An asparagine on a target helix, met by both an aspartate and a tryptophan of the antibody, marks this site on the KH domain of Saccharomyces cerevisiae heterogeneous nuclear RNP K-like protein 2. The binder is an Fv, numbered sequentially along each chain. All structures and outcomes here come from computation, not from measured affinities.

The target sequence: IGYVRLIVANSHISSIIGKAGATIKSLINKHGVKIVASKDFLPASDERIIEIQGFPGSITNVLIEI

The starting Fv: VH: QVQLVQSGAEVKKPGSSVKVSCKASGGSISDYDISWVRQAPGQGLEWMGWIIPIDGYTNYAQKFQGRVIITADESSNTAYMELNSLKSEDTAVYYCAKTMLGQGEEGVFSGNQALDIWGQGTMVTVSS VL: DIVLTQTPLSLPVSLGDQASISCRSSQSLELFTDENYLHWYLQKPGQSPKLLIYKGSNRFSGVPDRFSGSGSGTDFTLKISRVEAEDLGVYFCSQGLPRGPLTFGAGTKLELK

Predicted starting complex, target first:
């Protein structure tokens, strides 16, 4: 199990989550990953951290799709 | 609340194909991952495969690879399972079921493949 | 494929008894910290299966609190504190690690003595 943390704009996180969470659920179920989005923005920023956990190949595949 | 309603019972000859439908109501089929599970008379449950309708991704159990085709049609709000080259041992009740939507902490997203809503089942009998 | 072994396969009870059903997995079902991908279903005679417990210990909506799930890793238990007539049927454990495939235990038939 590996971890990757990304700094992303909040609008991009919204795109990753998708309507009613459908897009993020597809990513999770298709690739077998866990995704954690920070609830707080980075200081003086509209950016948040997302953390993707999973096997390295699975994380890579998720990164390609987002 | 979502409901899954399946097509009626079928009697088939060996070597033929069957296509079972699973219509969703109370929600869009594209919001759910749909699995197909069968149960031979007096036997346990056997997973056949699933579809993620939002992008058409499918995953099939090895036993059925090459014989099963699972599809979804958003316009009719219906998922389908087609099983080809039928044999007598394919006699079973075929269920569709949706994957439970995640129940996580705020900001935490992980799958679980629990099947929370099941169709009523479709009996498929294969006899010569 | 991950093999799930349920014991017992048949469990005769009287109404009001406590019942306990075991499910053992050939591989750990823990993925990510403290997430165990083991689920329990009840299939009553003539009905579709119904979800009871998901991720080891979480009761599904509408499931009475006399049902409880426990365990982690490879060993899981479903308990019914006081069996009622509506609880009779076949109980299946299932593993649902992400990406598949799903597998099921052979079932435990809960029946009256």
């Amino acid at each position: 199990i590996g971890y990757v943390r990304l700094i992303v704009a909040n609008s991009h996180i919204s795109s990753i989550i998708g309507k009613a969470g459908a897009t993020i659920k597809s990513l999770i179920n298709k690739h077998g990953v866990k995704i954690v989005a920070s609830k707080d923005f980075l200081p003086a920023s509209d950016e948040r951290i997302i953390e993707i956990q999973g096997f390295p190949g699975s994380i890579t595949n998720v990164l390609i799709e987002i | 609340q979502v409901q899954l309603v399946q097509s009626g019972a079928e009697v088939k000859k060996p070597g033929s194909s069957v296509k079972v439908s699973c219509k969703a109501s109370g929600g869009s089929i594209s919001d759910y991952d749909i699995s197909w599970v069968r149960q031979a008379p007096g036997q346990g449950l056997e997973w056949m495969g699933w579809i993620i309708p939002i992008d058409g991704y499918t995953n099939y159990a090895q036993k059925f690879q090459g014989r099963v085709i699972i599809t979804a049609d958003e316009s009719s709000n219906t998922a389908y399972m087609e099983l080809n080259s039928l044999k007598s041992e394919d006699t079973a009740v075929y269920y569709c079921a949706k994957t439970m939507l995640g129940q996580g902490e705020e900001g935490v997203f992980s799958g679980n493949q629990a099947l929370d809503i099941w169709g009523q089942g479709t009996m498929v009998t294969v006899s010569s | 494929d991950i093999v799930l072994t349920q014991t017992p396969l048949s469990l005769p009870v009287s109404l009001g008894d406590q019942a306990s059903i075991s499910c053992r997995s050939s591989q750990s079902l823990e993925l990510f910290t403290d997430e165990n991908y083991l689920h329990w279903y009840l299939q009553k005679p003539g009905q579709s299966p119904k979800l009871l417990i998901y991720k080891g210990s979480n009761r599904f909506s509408g499931v009475p609190d006399r049902f409880s799930g426990s365990g982690s890793g490879t060993d899981f238990t479903l308990k019914i504190s006081r069996v009622e007539a509506e609880d009779l049927g076949v109980y299946f454990c299932s593993q649902g690690l992400p990406r598949g495939p799903l597998t099921f235990g052979a079932g435990t038939k809960l029946e009256l003595k």

The asparagine, target N29, shares its helix with K25 and K30. Heavy-chain G107 and F109 form backbone hydrogen bonds with target strand residues A37 and I35, while the light chain covers the region around target G32 and K34. Each trial modifies the best design so far, called the parent.

Trial 1 pairs heavy-chain D33T with light-chain P98E. The aspartate touches and hydrogen-bonds to target N29, and the proline rests on target G32. The predicted effect is neutral. Threonine keeps the hydrogen bond, while glutamate reaches target F55 and bonds to S58. Neither is retained.

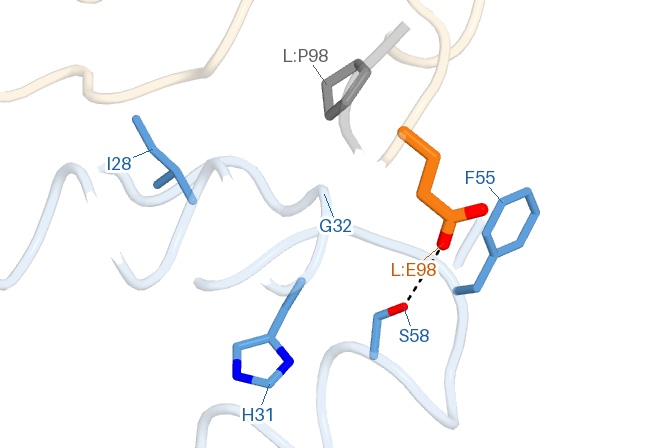
Light-chain P98E beside target G32, F55 and S58, with the old side chain gray, the new one orange and target residues blue. The close-ups each come from a single predicted structure, whose polar contacts are dashed; the text follows the consensus of the predictions, so the two can differ.

Trial 2 combines heavy-chain D33T and T99E, the latter replacing a threonine that grazes target N29. The pair is predicted to be harmless, and the parent stays. Both new residues hydrogen-bond to N29, but heavy-chain W50 loses contact with it, perhaps cancelling any gain.

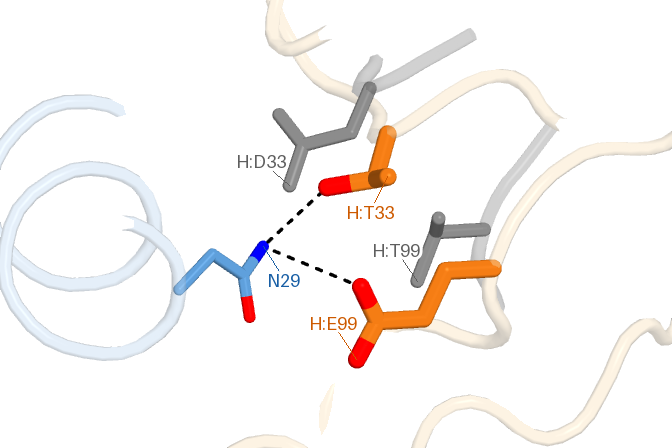
Heavy-chain D33T and T99E around target N29.

Trial 3 makes heavy-chain S110T, where serine lies against target K34. Predicted binding is essentially unchanged. Threonine makes the same contact, so its methyl group seems to add nothing.

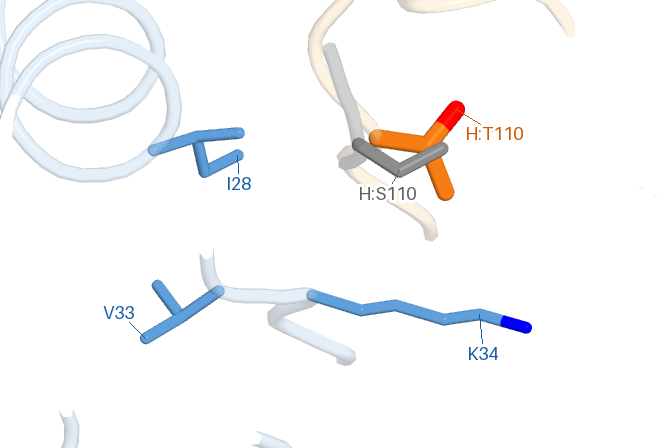
Heavy-chain S110T with target I28, V33 and K34.

In trial 4, heavy-chain L101D replaces a leucine that leans on target K25. The predicted effect is positive, and this design becomes the parent. Aspartate forms a salt bridge with the lysine, and heavy-chain T99 gains a backbone hydrogen bond to it. Pairing with the lysine's charge probably serves better than nonpolar contact alone.

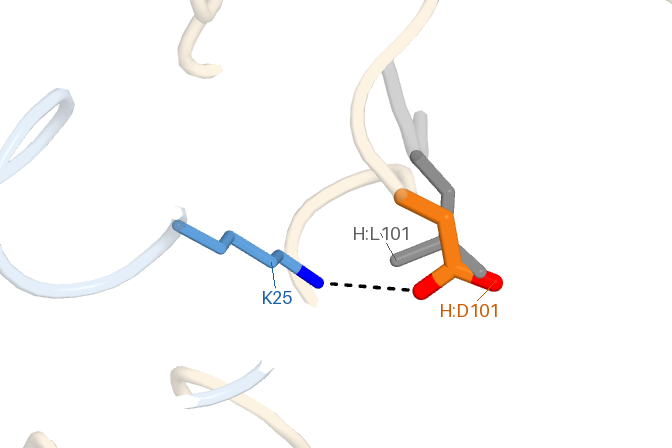
Heavy-chain L101D beside target K25.

Trial 5 introduces heavy-chain D31I, where aspartate only brushes target A22 and K25. The substitution is predicted to be harmless but is not kept. Isoleucine settles against A22, a contact apparently too small to matter.

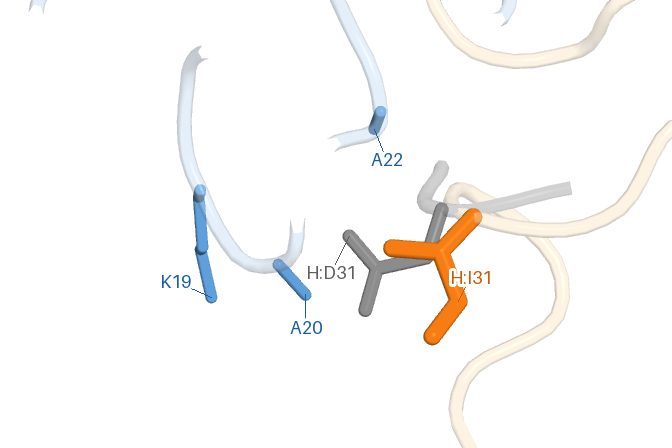
Heavy-chain D31I near target K19, A20 and A22.

Trial 6 joins heavy-chain T99E, at the threonine now bonded to target K25, with light-chain P98L, at the proline on target G32. The result is expected to be a much weaker binder. Glutamate keeps the K25 contacts and bonds to target N29, and leucine adds target V33, so the contacts do not explain the loss. Charge crowding might: unlike in trial 2, heavy-chain positions 33 and 101 are both acidic. The leucine could also be responsible.

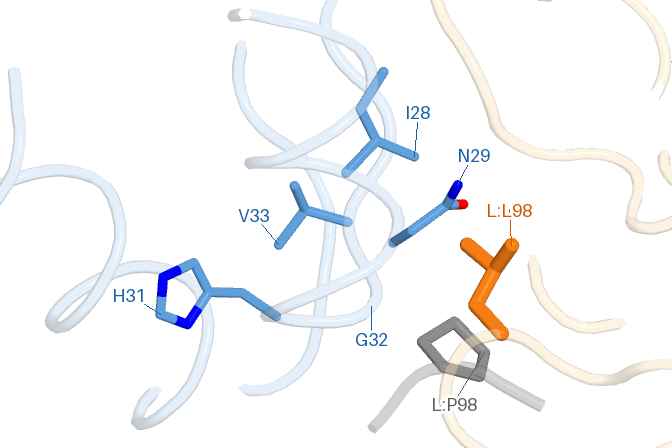
Light-chain P98L with target N29, G32 and V33.

Trial 7 changes the same K25-bonded threonine alone, through heavy-chain T99S. The predicted effect is neutral. Serine loses the backbone hydrogen bond and scarcely reaches the target lysine, suggesting that this bond is dispensable.

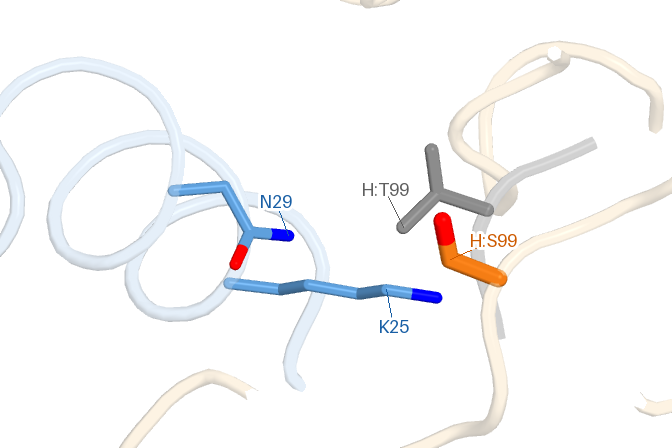
Heavy-chain T99S near target K25 and N29.

Trial 8 tests light-chain F32M, where the ring lies across target V33, K34 and Q53. The substitution is predicted to be harmful. Methionine holds V33 and K34 but gives up Q53, and heavy-chain T99 loses its bond to target K25. A flexible chain may cover this surface less well than a flat ring.

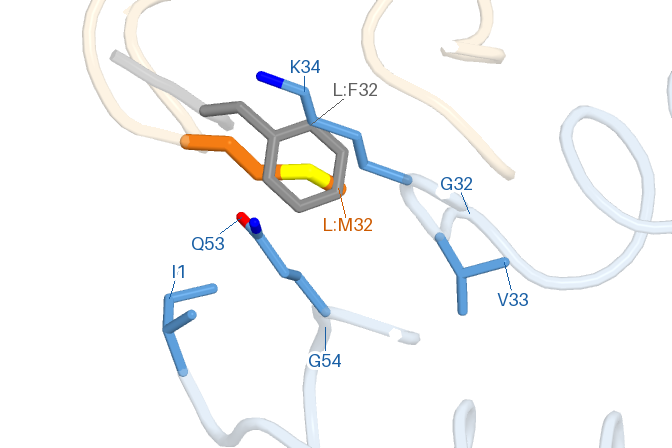
Light-chain F32M with target V33, K34 and Q53.

Trial 9, light-chain F32Y, adds a hydroxyl to that same ring. The predicted effect is negative. Tyrosine touches target I1 and hydrogen-bonds to the target backbone at G32, K34 and Q53, but leaves V33. The new bonds may not repay the cost of stripping water from the hydroxyl and shifting the ring.

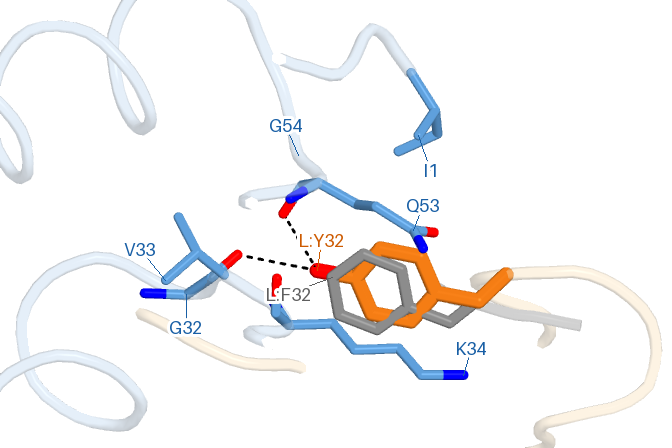
Light-chain F32Y among target I1, G32, V33, K34 and Q53.

In trial 10, heavy-chain D55V removes an aspartate that pairs with target K30 but sits near the like charge of target E65. This variant is expected to be a weaker binder. Valine contacts target S26 and K30, and a few contacts appear elsewhere. The salt bridge is probably worth more than relief from the repulsion.

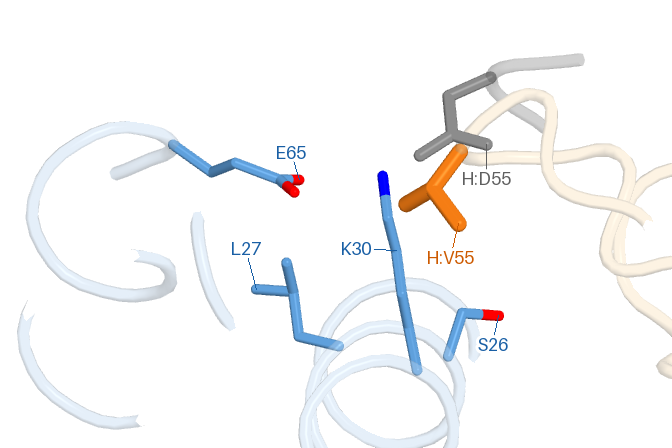
Heavy-chain D55V with target S26, K30 and E65.

Trial 11 combines heavy-chain T99I, at the threonine touching target K25, with light-chain D34G, at a residue without a consistent target contact. The predicted effect is strongly negative. The complex cannot be modelled reliably, so there are no contacts to interpret, and neither substitution can be singled out.

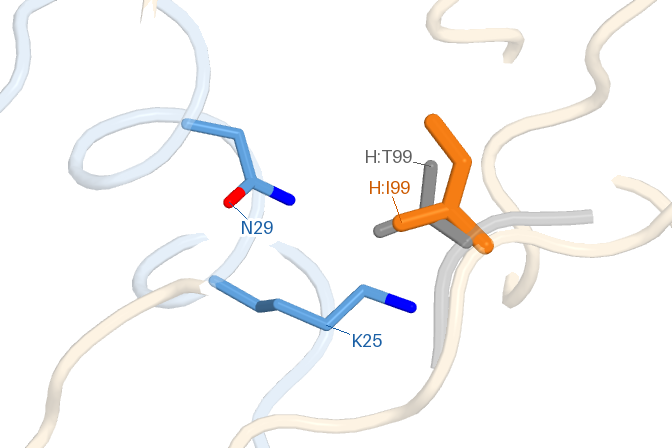
Heavy-chain T99I with target K25 and N29.

Trial 12 makes heavy-chain D33E and G107Y, at residues hydrogen-bonded to target N29 and A37 respectively. Together they are predicted to be harmful. Both bonds survive and tyrosine adds packing against A37, although heavy-chain T99 loses its bond to target K25. The contacts explain little; the longer acid may fit poorly, or the loop may need glycine's freedom.

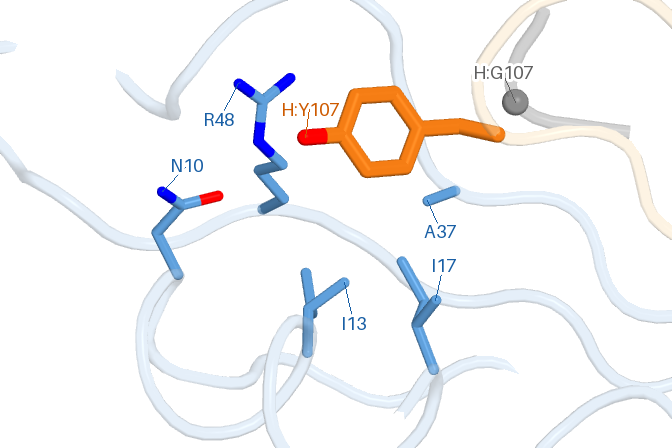
Heavy-chain G107Y near target I13, I17 and A37.

Trial 13 makes heavy-chain D33I and F109Y. The aspartate bonds to target N29, and the phenylalanine nestles among target I17, I24, I28 and I35. The design is expected to be a stronger binder, and both substitutions pass into the parent. The new isoleucine lies against target K25 and N29, tyrosine preserves the ring's contacts, and the backbone bond to K25 moves from heavy-chain T99 to heavy-chain D31. Added packing, or one less acid near heavy-chain D101, could explain the gain, but neither substitution is tested alone.

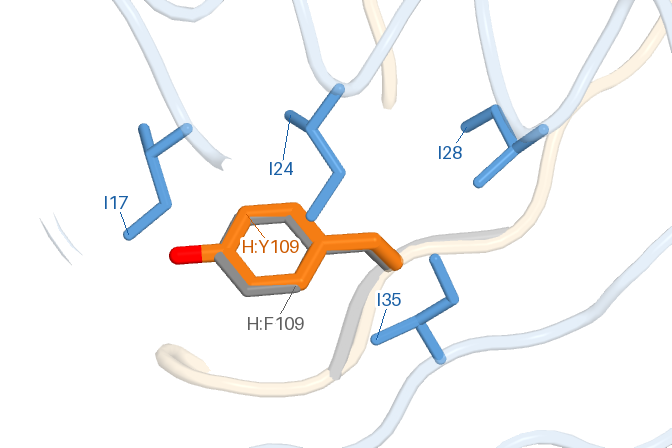
Heavy-chain F109Y among target I17, I24, I28 and I35.

Trial 14 applies light-chain P98H to the proline on target G32. The change is predicted to be harmless and is not carried forward. Histidine touches the same glycine, suggesting that this contact does not require proline.

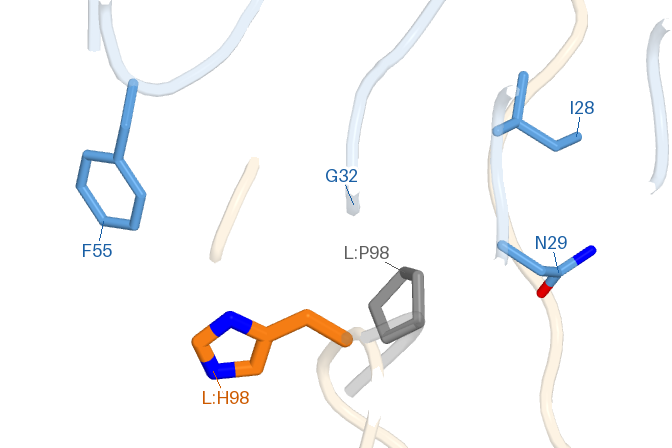
Light-chain P98H near target N29, G32 and F55.

Trial 15 couples heavy-chain V108T with light-chain R99K. The valine contacts target V36, and the arginine lies along target H31 and G32. A much weaker binder is predicted. Threonine keeps V36 and adds target K34, but the new lysine hardly meets the target, and heavy-chain W50 and I52 lose target N29 and K30 respectively. A loosened hold on the helix is plausible, as is a cost for placing a hydroxyl against V36.

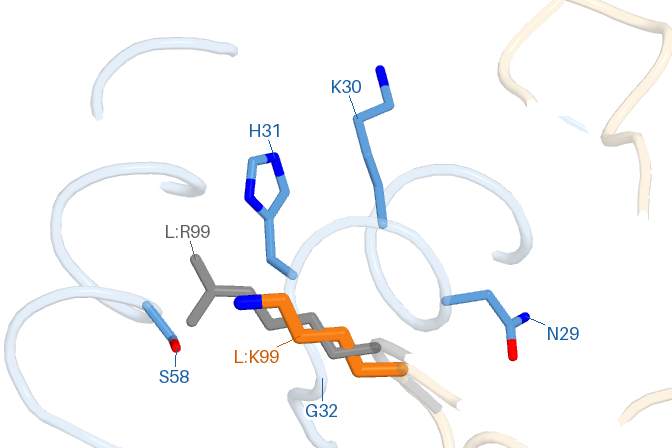
Light-chain R99K beside target K30, H31 and G32.

Trial 16 brings light-chain P98F and R99E to the two neighbors that cover target G32. The predicted effect is neutral, leaving the parent in place. Phenylalanine spans target N29 and G32, while glutamate moves to target F55. These contacts may compensate for those of the arginine.

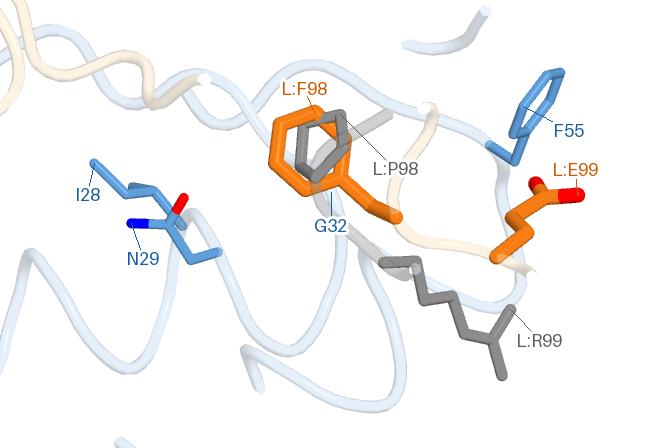
Light-chain P98F and R99E with target N29, G32 and F55, the old binder superimposed on the new pose.

Trial 17 shortens two side chains through light-chain L31V and R99G. The leucine rests on target F55, and the arginine on target H31 and G32. The pair is predicted to be harmful. Valine only skims target I1, and glycine makes marginal contact with the helix end. Lost packing at either position is the likely cost.

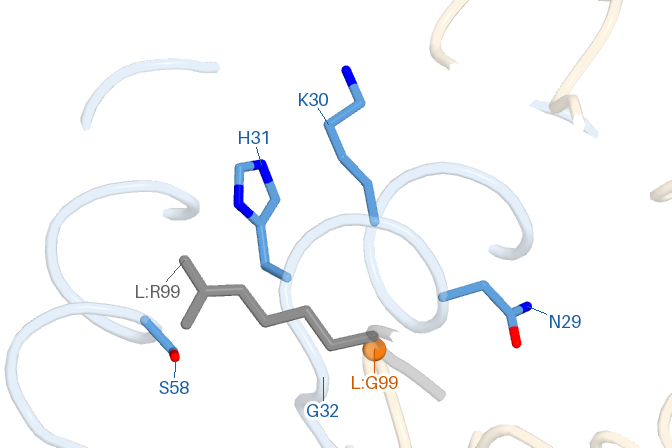
Light-chain R99G near target N29, K30, H31 and G32.

Trial 18 combines heavy-chain G107N, at the glycine bonded to target A37, with light-chain F32Q, at the ring over target V33, K34 and Q53. The predicted effect is strongly negative. Asparagine keeps the backbone bond and touches target A37 and K39, whereas glutamine loses nearly all the ring's contacts. That loss fits trials 8 and 9, though replacing the glycine may contribute.

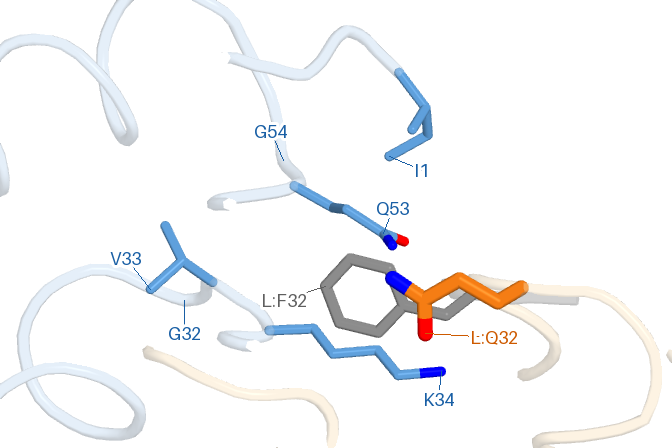
Light-chain F32Q with target V33, K34 and Q53.

The best design comes from trial 13 and carries heavy-chain D33I, L101D and F109Y. It is expected to be a much stronger binder than the starting Fv, and its interface is modelled with moderate confidence.

Its sequence: VH: QVQLVQSGAEVKKPGSSVKVSCKASGGSISDYIISWVRQAPGQGLEWMGWIIPIDGYTNYAQKFQGRVIITADESSNTAYMELNSLKSEDTAVYYCAKTMDGQGEEGVYSGNQALDIWGQGTMVTVSS VL: DIVLTQTPLSLPVSLGDQASISCRSSQSLELFTDENYLHWYLQKPGQSPKLLIYKGSNRFSGVPDRFSGSGSGTDFTLKISRVEAEDLGVYFCSQGLPRGPLTFGAGTKLELK

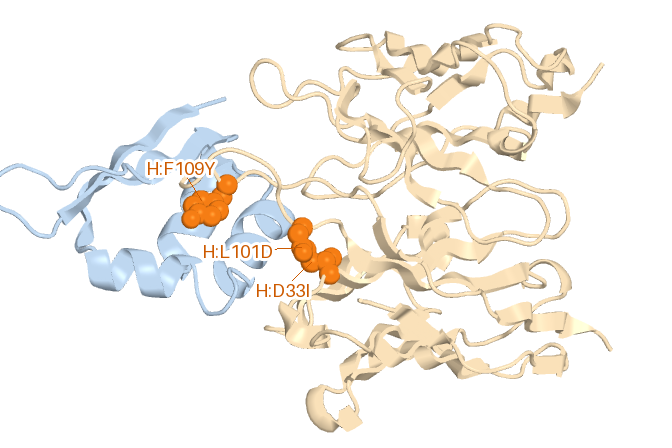
The final complex, with the target pale blue, the binder pale orange and heavy-chain D33I, L101D and F109Y as orange spheres.

The predictions favor a binder that meets the target's lysines with carboxylates: heavy-chain D101 for K25, heavy-chain D55 for K30 and, though never varied, light-chain E35 for K34. They also favor isoleucine at heavy-chain 33, against target K25 and N29, together with tyrosine at heavy-chain 109 in the target's isoleucine cluster. Backbone pairing with target I35 and A37 holds that loop, where heavy-chain G107 and V108 seem best kept, on evidence from paired substitutions only. Light-chain 32 prefers phenylalanine to either a flexible chain or a hydroxylated ring, while light-chain 98 accepts several side chains. The changes to avoid are removing the acid that faces target K30, giving up light-chain packing around target H31, G32 and F55 without replacement and, more tentatively, crowding acids around target K25 and N29.